# Edits to a nanobody designed against a TusA-related sulfurtransferase

The target was a TusA-related sulfurtransferase from Gammaproteobacteria.

Target sequence: MQHTPTETEITELLDASGLSCPLPLLKAKQALSQMAPGEVLKVIATDAGSVRDFRVYVDNSDHEMVDSFTEGECYIHIIRRGKVMQKGSKSLNA

Starting nanobody, numbered sequentially rather than by an antibody scheme: QVQLVESGGGSVQAGGSLRLSCAASGSIDSLLEMGWFRQAPGKEREGVAALSTVLDVTYYANSVKGRFTVSLDNAKNTVYLQMNSLKPEDTALYYCAASRGLALRTGDPDAVDYWGQGTQVTVSA

Predicted structure:
Amino acid sequence: MQHTPTETEITELLDASGLSCPLPLLKAKQALSQMAPGEVLKVIATDAGSVRDFRVYVDNSDHEMVDSFTEGECYIHIIRRGKVMQKGSKSLNA
Amino acid sequence: QVQLVESGGGSVQAGGSLRLSCAASGSIDSLLEMGWFRQAPGKEREGVAALSTVLDVTYYANSVKGRFTVSLDNAKNTVYLQMNSLKPEDTALYYCAASRGLALRTGDPDAVDYWGQGTQVTVSA
């Protein structure tokens, strides 16, 4: 079964393959901070922990997870830069 | 390798306050979250509060919300738990915890990568 590639144009590519958590997320956060809202980052990661980390990170931000899928041994995360990262207190199990 | 060293535990009367400290050392740049768990006699270890520096959010157990505050002093690599309006049910062994992932929001002890030794907090009626 093939994953159909997203039609969204990629603005920046981050190759985080071979890096262990938390490095894929930290580098992606840095890359997104240098991008304009609406621009799209493609992240290539190989650490399975990146799937949870990117899901949690994007869910707690103004960013959009455009797509997230596995291709070969890589976990691919397509993220659209939002406006501002939100800050606040939350209950455990949020 | 990360080492976590707690301090600040002790005995206090109900309504009192305590501030716990946890100094982190070692490979601390690998940590995304730090926080506090506790274990009362006869109970399972439970999440109390956690802080994510990468998300700029804090998490609190409902039982401590409004009374406890978790914070981080980056210059000292020290996380604090300010505990106000203490109740006898807050009596427990308090553990500093840290994670290399965005994993502490659930309050699940199995998500913790590094533990401190624990510091006892006892609240008298």

All structures and outcomes below were predicted computationally, and none was tested in an experiment.

## D29G and L55I

The first candidate changed the binder's Asp29 in CDR1, which had no stable target contact, and Leu55 in CDR2, which rested against target Tyr57 and Asn60. The D29G/L55I form was predicted to grip the target more tightly than the starting design and became the running best. Ile55 kept both partners, while binder Val57 gained contact with target Asn60 and binder Tyr60 lost its packing against target Ser89. The branched isoleucine may have suited this helix better, although neither edit was tried alone.

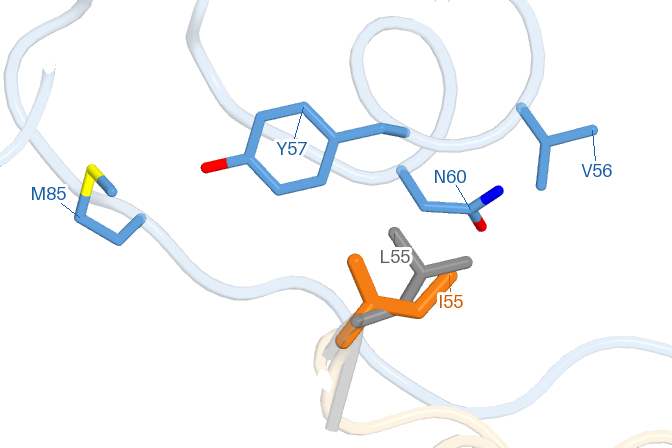
L55I near target Val56, Tyr57, Asn60 and Met85, with the old side chain gray, the new one orange and target residues blue. Each close-up shows one of several predicted models, with close polar atoms joined by dashes; some don't hold up in repeat predictions, and the text doesn't count them.

## L32M and D56Q

Binder Leu32 in CDR1 lay against target Pro22 and Leu26, and Asp56 in CDR2 against target Gln86. For variant L32M/D56Q, predicted affinity decreased sharply relative to the running best. The candidate could not be placed reliably on the target. Flexible methionine may have fitted the nonpolar patch poorly, but the lost charge at position 56 could also have mattered.

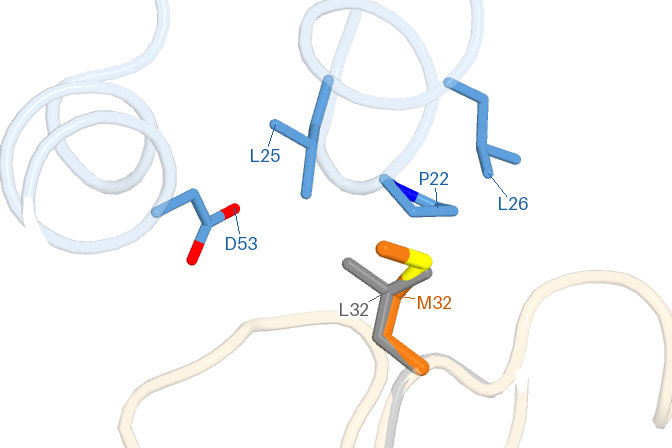
L32M overlaid on the earlier pose, near target Pro22, Leu25 and Leu26.

## I28V and T106G

Binder Ile28 in CDR1 had no persistent partner, whereas Thr106 in CDR3 shared a backbone hydrogen bond with target Leu92. With I28V and T106G, modelled binding improved, and both edits were carried forward. Neither new residue held a steady contact, and binder Tyr59 and Arg105 lost their packing against target Lys90 and Val56, respectively. The contacts did not explain the gain.

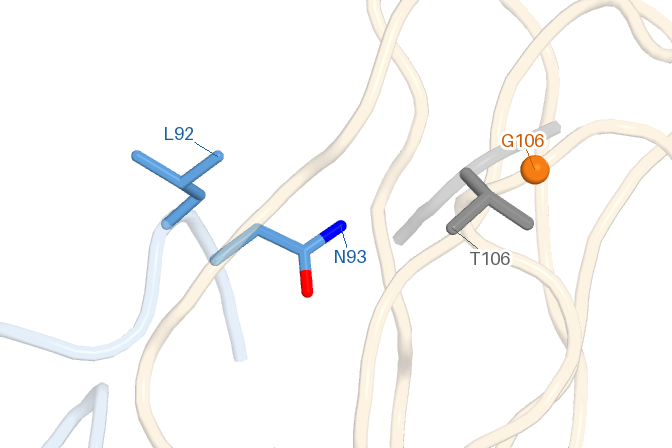
T106G near target Leu92 and Asn93.

## I55T and Y59E

In the binder's CDR2, Ile55 sat against target Tyr57 and Asn60, and Tyr59 grazed target Val56. The I55T/Y59E form was predicted to grip the target far less tightly than the running best. No dependable binding geometry emerged. Both edits reduced nonpolar surface facing the target helix, a plausible cost that could not be assigned to either one.

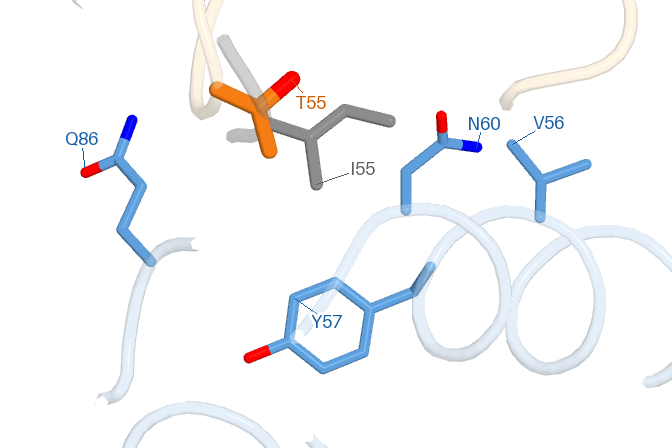
I55T overlaid on the earlier pose, near target Val56, Tyr57 and Asn60.

## L102F

Binder Leu102 in CDR3 nestled among target Leu25, Asp53, Val56 and Tyr57, with a backbone hydrogen bond to Asp53. For variant L102F, computed affinity decreased relative to the running best. Phe102 kept the same neighbours, but the hydrogen bond moved to target Arg52. The larger, flat ring probably displaced the loop at a site better shaped for leucine.

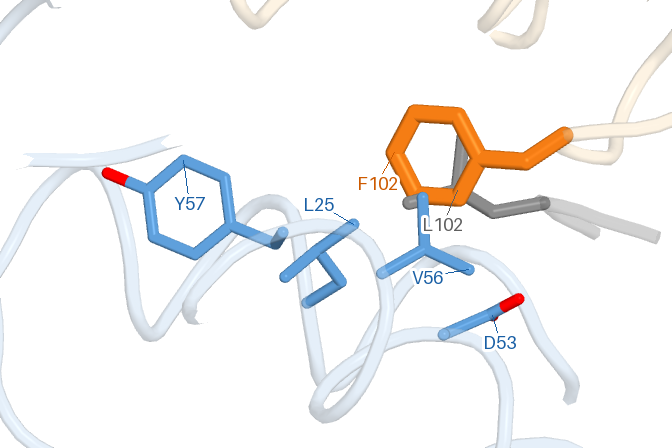
L102F among target Leu25, Asp53, Val56 and Tyr57.

## I55V and Y59W

This candidate shortened binder Ile55, which contacted target Tyr57 and Asn60, and enlarged binder Tyr59, which brushed target Val56. With I55V and Y59W, predicted binding weakened greatly. The binder's placement was uncertain. Both new side chains were hydrophobic, suggesting that size and shape mattered as well as polarity at one or both positions.

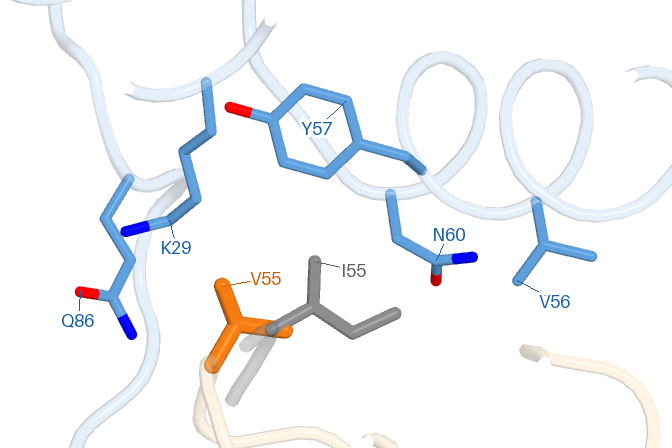
I55V overlaid on the earlier pose, near target Lys29, Tyr57 and Asn60.

## D56A and R105M

In the running best, binder Asp56 leaned on Ser89 in the target's C-terminal tail, and Arg105 in CDR3 had no stable partner. The D56A/R105M form was predicted to grip the target less tightly. Ala56 retained Ser89 and added a backbone hydrogen bond with target Lys90, while Met105 skimmed target Val56 and Leu92. Binder Val57, Thr58 and Tyr59 also gained tail contacts. These additions left the decline unexplained.

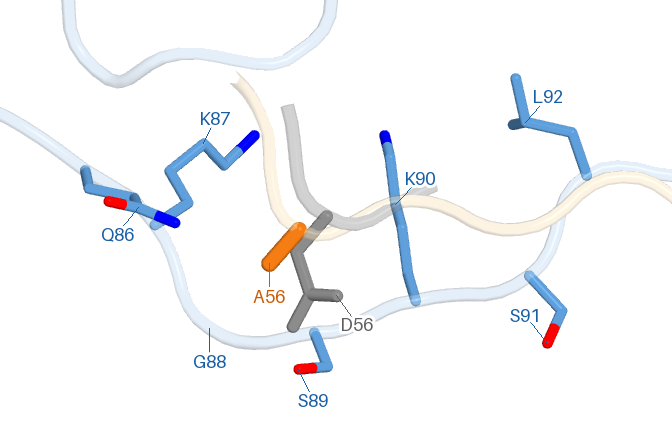
D56A beside the target segment from Gln86 to Leu92.

## A103Y

Binder Ala103 in CDR3 lay against target Arg52. For variant A103Y, predicted affinity fell far below that of the running best. The model gave no trustworthy arrangement of the complex. As the only edit, the tyrosine accounted for the loss, probably because its ring needed more room than alanine's methyl group.

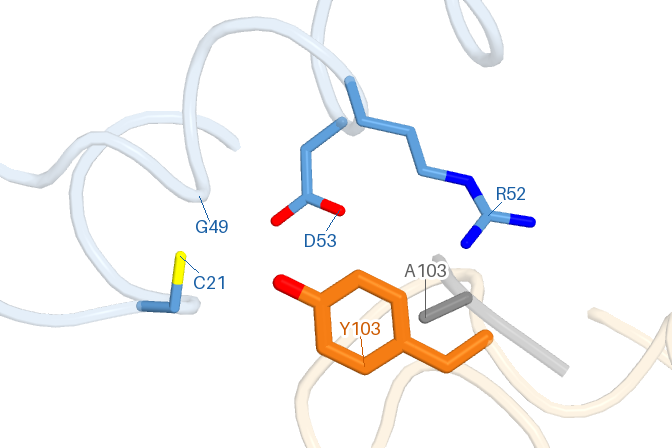
A103Y near target Cys21, Gly49, Arg52 and Asp53.

## R100T

Binder Arg100 in CDR3 made only glancing contact with target Cys21, Pro22 and Asp53. With R100T, modelled binding weakened severely. No reliable pose was found. Despite its light contacts, the long, positive arginine may have complemented the negative Asp53 or supported the shape of CDR3 in a way threonine could not.

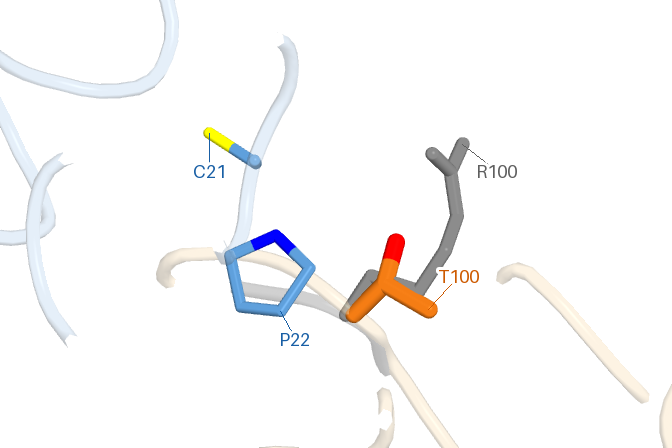
R100T overlaid on the earlier pose, near target Cys21 and Pro22.

## G101R and R105I

In the binder's CDR3, Gly101 just reached target Asp53, and Arg105 had no lasting contact. The G101R/R105I form was predicted to grip the target much less tightly. Arg101 met target Cys21, Ile105 stayed unengaged, and binder Asp56 gained contact with target Gly88 and a hydrogen bond to the Ser89 backbone. The loop may have needed glycine's small size or flexibility, although both candidates that replaced Arg105 also fared worse.

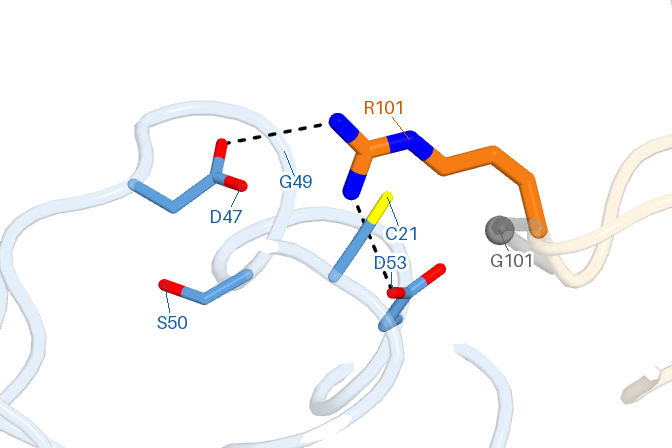
G101R near target Cys21, Asp47 and Asp53.

## L31I

Binder Leu31 in CDR1 had no consistent contact with the target. For variant L31I, computed affinity increased relative to the running best, and the edit was kept. The pose shifted: binder Ile31, Val28 and framework Leu72 gathered around target Leu92, and framework Asn74 met target Lys90. Moving the side chain's branch point may have helped form a hydrophobic seat for the tail's leucine.

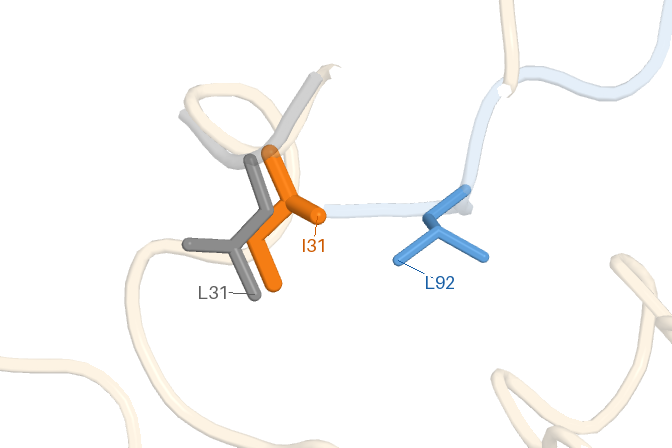
L31I beside target Leu92.

## G29A and I55E

Binder Gly29 now lightly touched target Leu26 and Ala94, while Ile55 remained against target Tyr57 and Asn60. With G29A and I55E, predicted binding weakened sharply. The complex could not be modelled with confidence. Placing a charged glutamate against the tyrosine was plausibly costly, though the added methyl group at position 29 may have contributed.

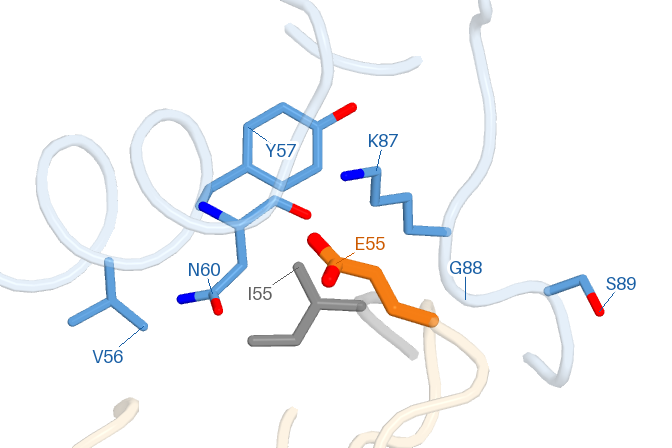
I55E overlaid on the earlier pose, near target Val56, Tyr57 and Asn60.

## V54I

Binder Val54 in CDR2 rested against target Lys29. The V54I form was predicted to grip the target about as tightly as the running best, and valine was retained. Ile54 contacted target Leu25 instead, so the longer side chain apparently exchanged one partner for another without net benefit.

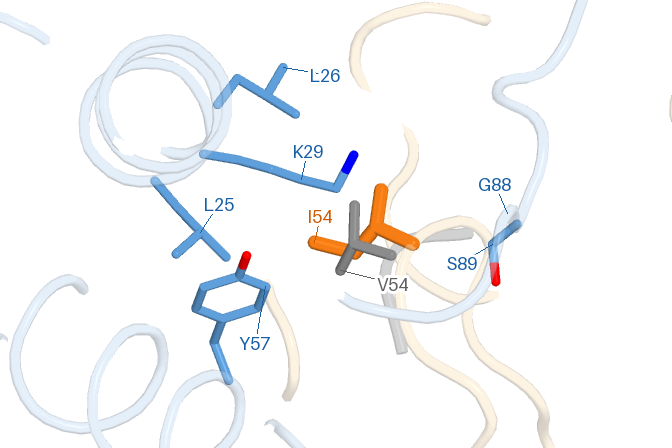
V54I near target Leu25, Leu26 and Lys29.

## V57L

Binder Val57 in CDR2 sat against target Asn60. For variant V57L, modelled affinity decreased relative to the running best. Leu57 had the same partner, so the contacts offered no explanation. The compact, beta-branched valine may have better supported the local backbone.

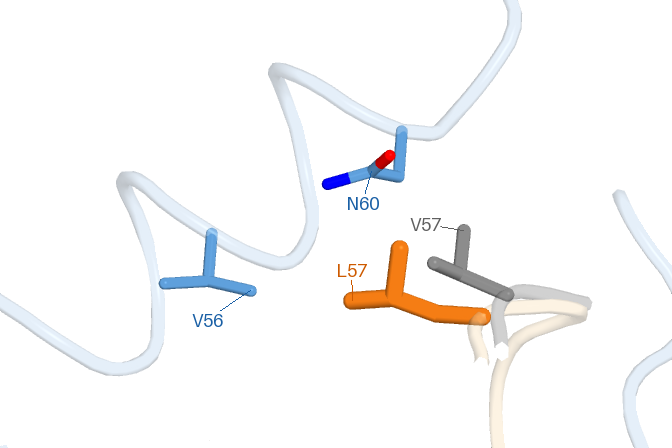
V57L near target Val56 and Asn60.

## G29D and I55L

This candidate restored the starting residues at binder Gly29, which grazed target Leu26 and Ala94, and Ile55, which contacted target Tyr57 and Asn60. With G29D and I55L, computed binding weakened greatly. Leu55 kept both partners and Asp29 brushed Leu26, but the pose shifted. Binder Val28 and Ile31 lost target Leu92, and binder Val57 lost target Asn60. Gly29, Ile55 or both therefore seemed to help position neighbouring residues.

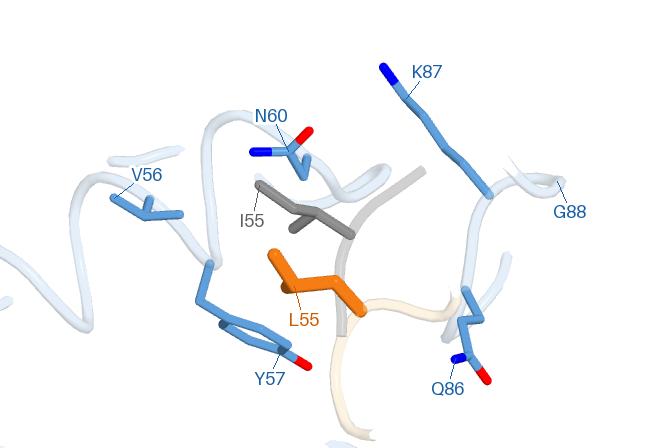
I55L near target Val56, Tyr57 and Asn60.

## L32N

Binder Leu32 covered target Pro22 and Leu26. The L32N form was predicted to grip the target far less tightly. Its position on the target was unresolved. A polar amide was probably a poor match for this nonpolar patch, and the earlier methionine candidate hinted, less directly, that leucine's shape also counted.

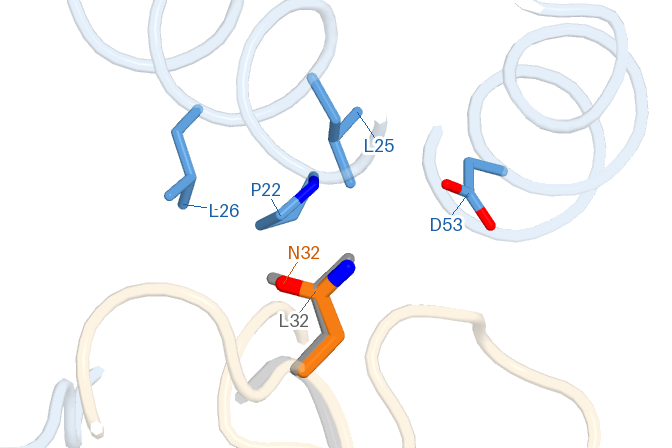
L32N overlaid on the earlier pose, near target Pro22, Leu25 and Leu26.

## S30L and M34L

In the binder's CDR1, Ser30 contacted target Pro22, and Met34 only skimmed target Leu92. For variant S30L/M34L, predicted affinity increased, making it the running best. Leu30 stayed against Pro22, and Leu34 settled against Leu92. Binder Asp56 gained a salt bridge with target Lys90, and binder Arg100 a hydrogen bond to the backbone of target Cys21. Better nonpolar packing and these polar links probably helped, but the two edits were not separated.

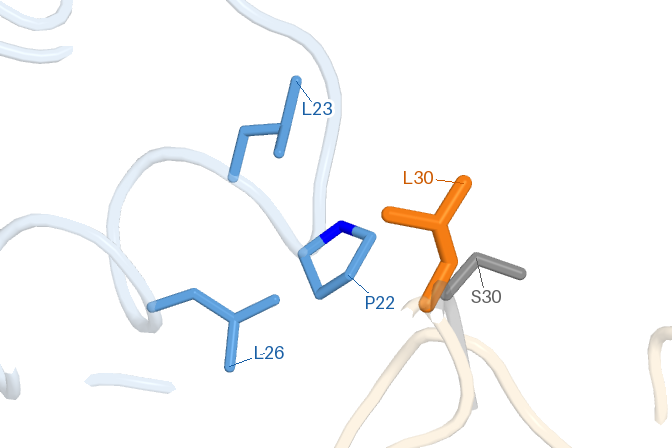
S30L near target Pro22, Leu23 and Leu26.

## G29F and L104M

Binder Gly29 made marginal contact with target Leu26 and Leu92, and Leu104 in CDR3 had no steady partner. With G29F and L104M, modelled binding held roughly steady, and neither edit was kept. Phe29 grazed target Leu23 and Leu26, and Met104 remained unengaged. Target Lys90 lost its salt bridge with binder Asp56 and its packing against binder Asn74. Position 29 apparently tolerated bulk in this pairing.

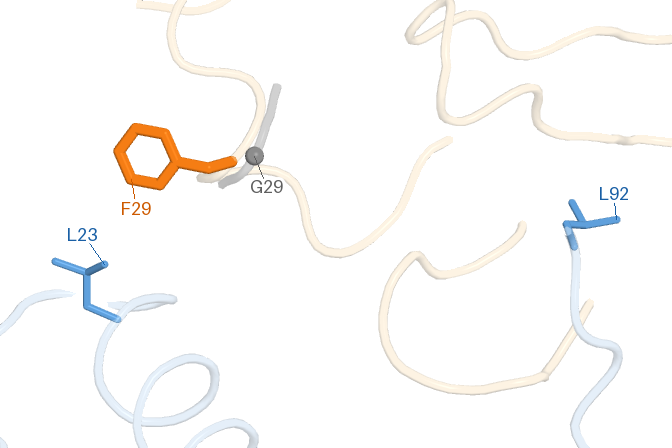
G29F near target Leu23 and Leu92.

## The design with I28V, D29G, S30L, L31I, M34L, L55I and T106G

The S30L/M34L candidate, carrying all the earlier retained edits, was the best overall. It was predicted to bind far better than the starting nanobody, with moderate confidence in the modelled interface.

Final sequence: QVQLVESGGGSVQAGGSLRLSCAASGSVGLILELGWFRQAPGKEREGVAALSTVIDVTYYANSVKGRFTVSLDNAKNTVYLQMNSLKPEDTALYYCAASRGLALRGGDPDAVDYWGQGTQVTVSA

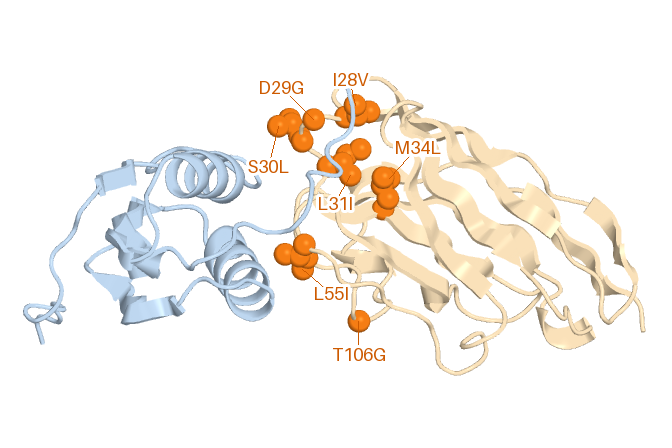
The final complex, with the target pale blue, the binder pale orange and side chains that differ from the start as orange spheres.

## What the predictions favored

The predictions favored aliphatic side chains of fitting size on and beside the target's helices. Binder Leu102 occupied the site formed by target Leu25, Asp53, Val56 and Tyr57, while binder Leu30 and Leu32 covered target Pro22, with Leu32 also reaching Leu26. In CDR2, Ile55 met target Tyr57 and Asn60, Val57 met Asn60, and position 54 accepted valine or isoleucine.

The target's tail, whose contacts varied between models, was finally held by hydrophobic binder residues Val28, Leu34 and Leu72 around target Leu92, an arrangement that began with isoleucine at binder position 31. Binder Thr53, Asn74 and Asn77 added hydrogen bonds to the tail, and acidic Asp56 paired with target Lys90. In CDR3, the predictions preferred arginine at position 100 beside target Cys21 and a small alanine at 103 beside target Arg52.

Single edits argued against aromatic rings at binder positions 102 and 103, asparagine at 32, threonine at 100 and leucine at 57. Paired edits argued, less conclusively, against smaller or polar residues at 55, aspartate at 29, and replacing Asp56, Tyr59, Gly101 or Arg105. Extra tail contacts alone did not ensure stronger predicted binding.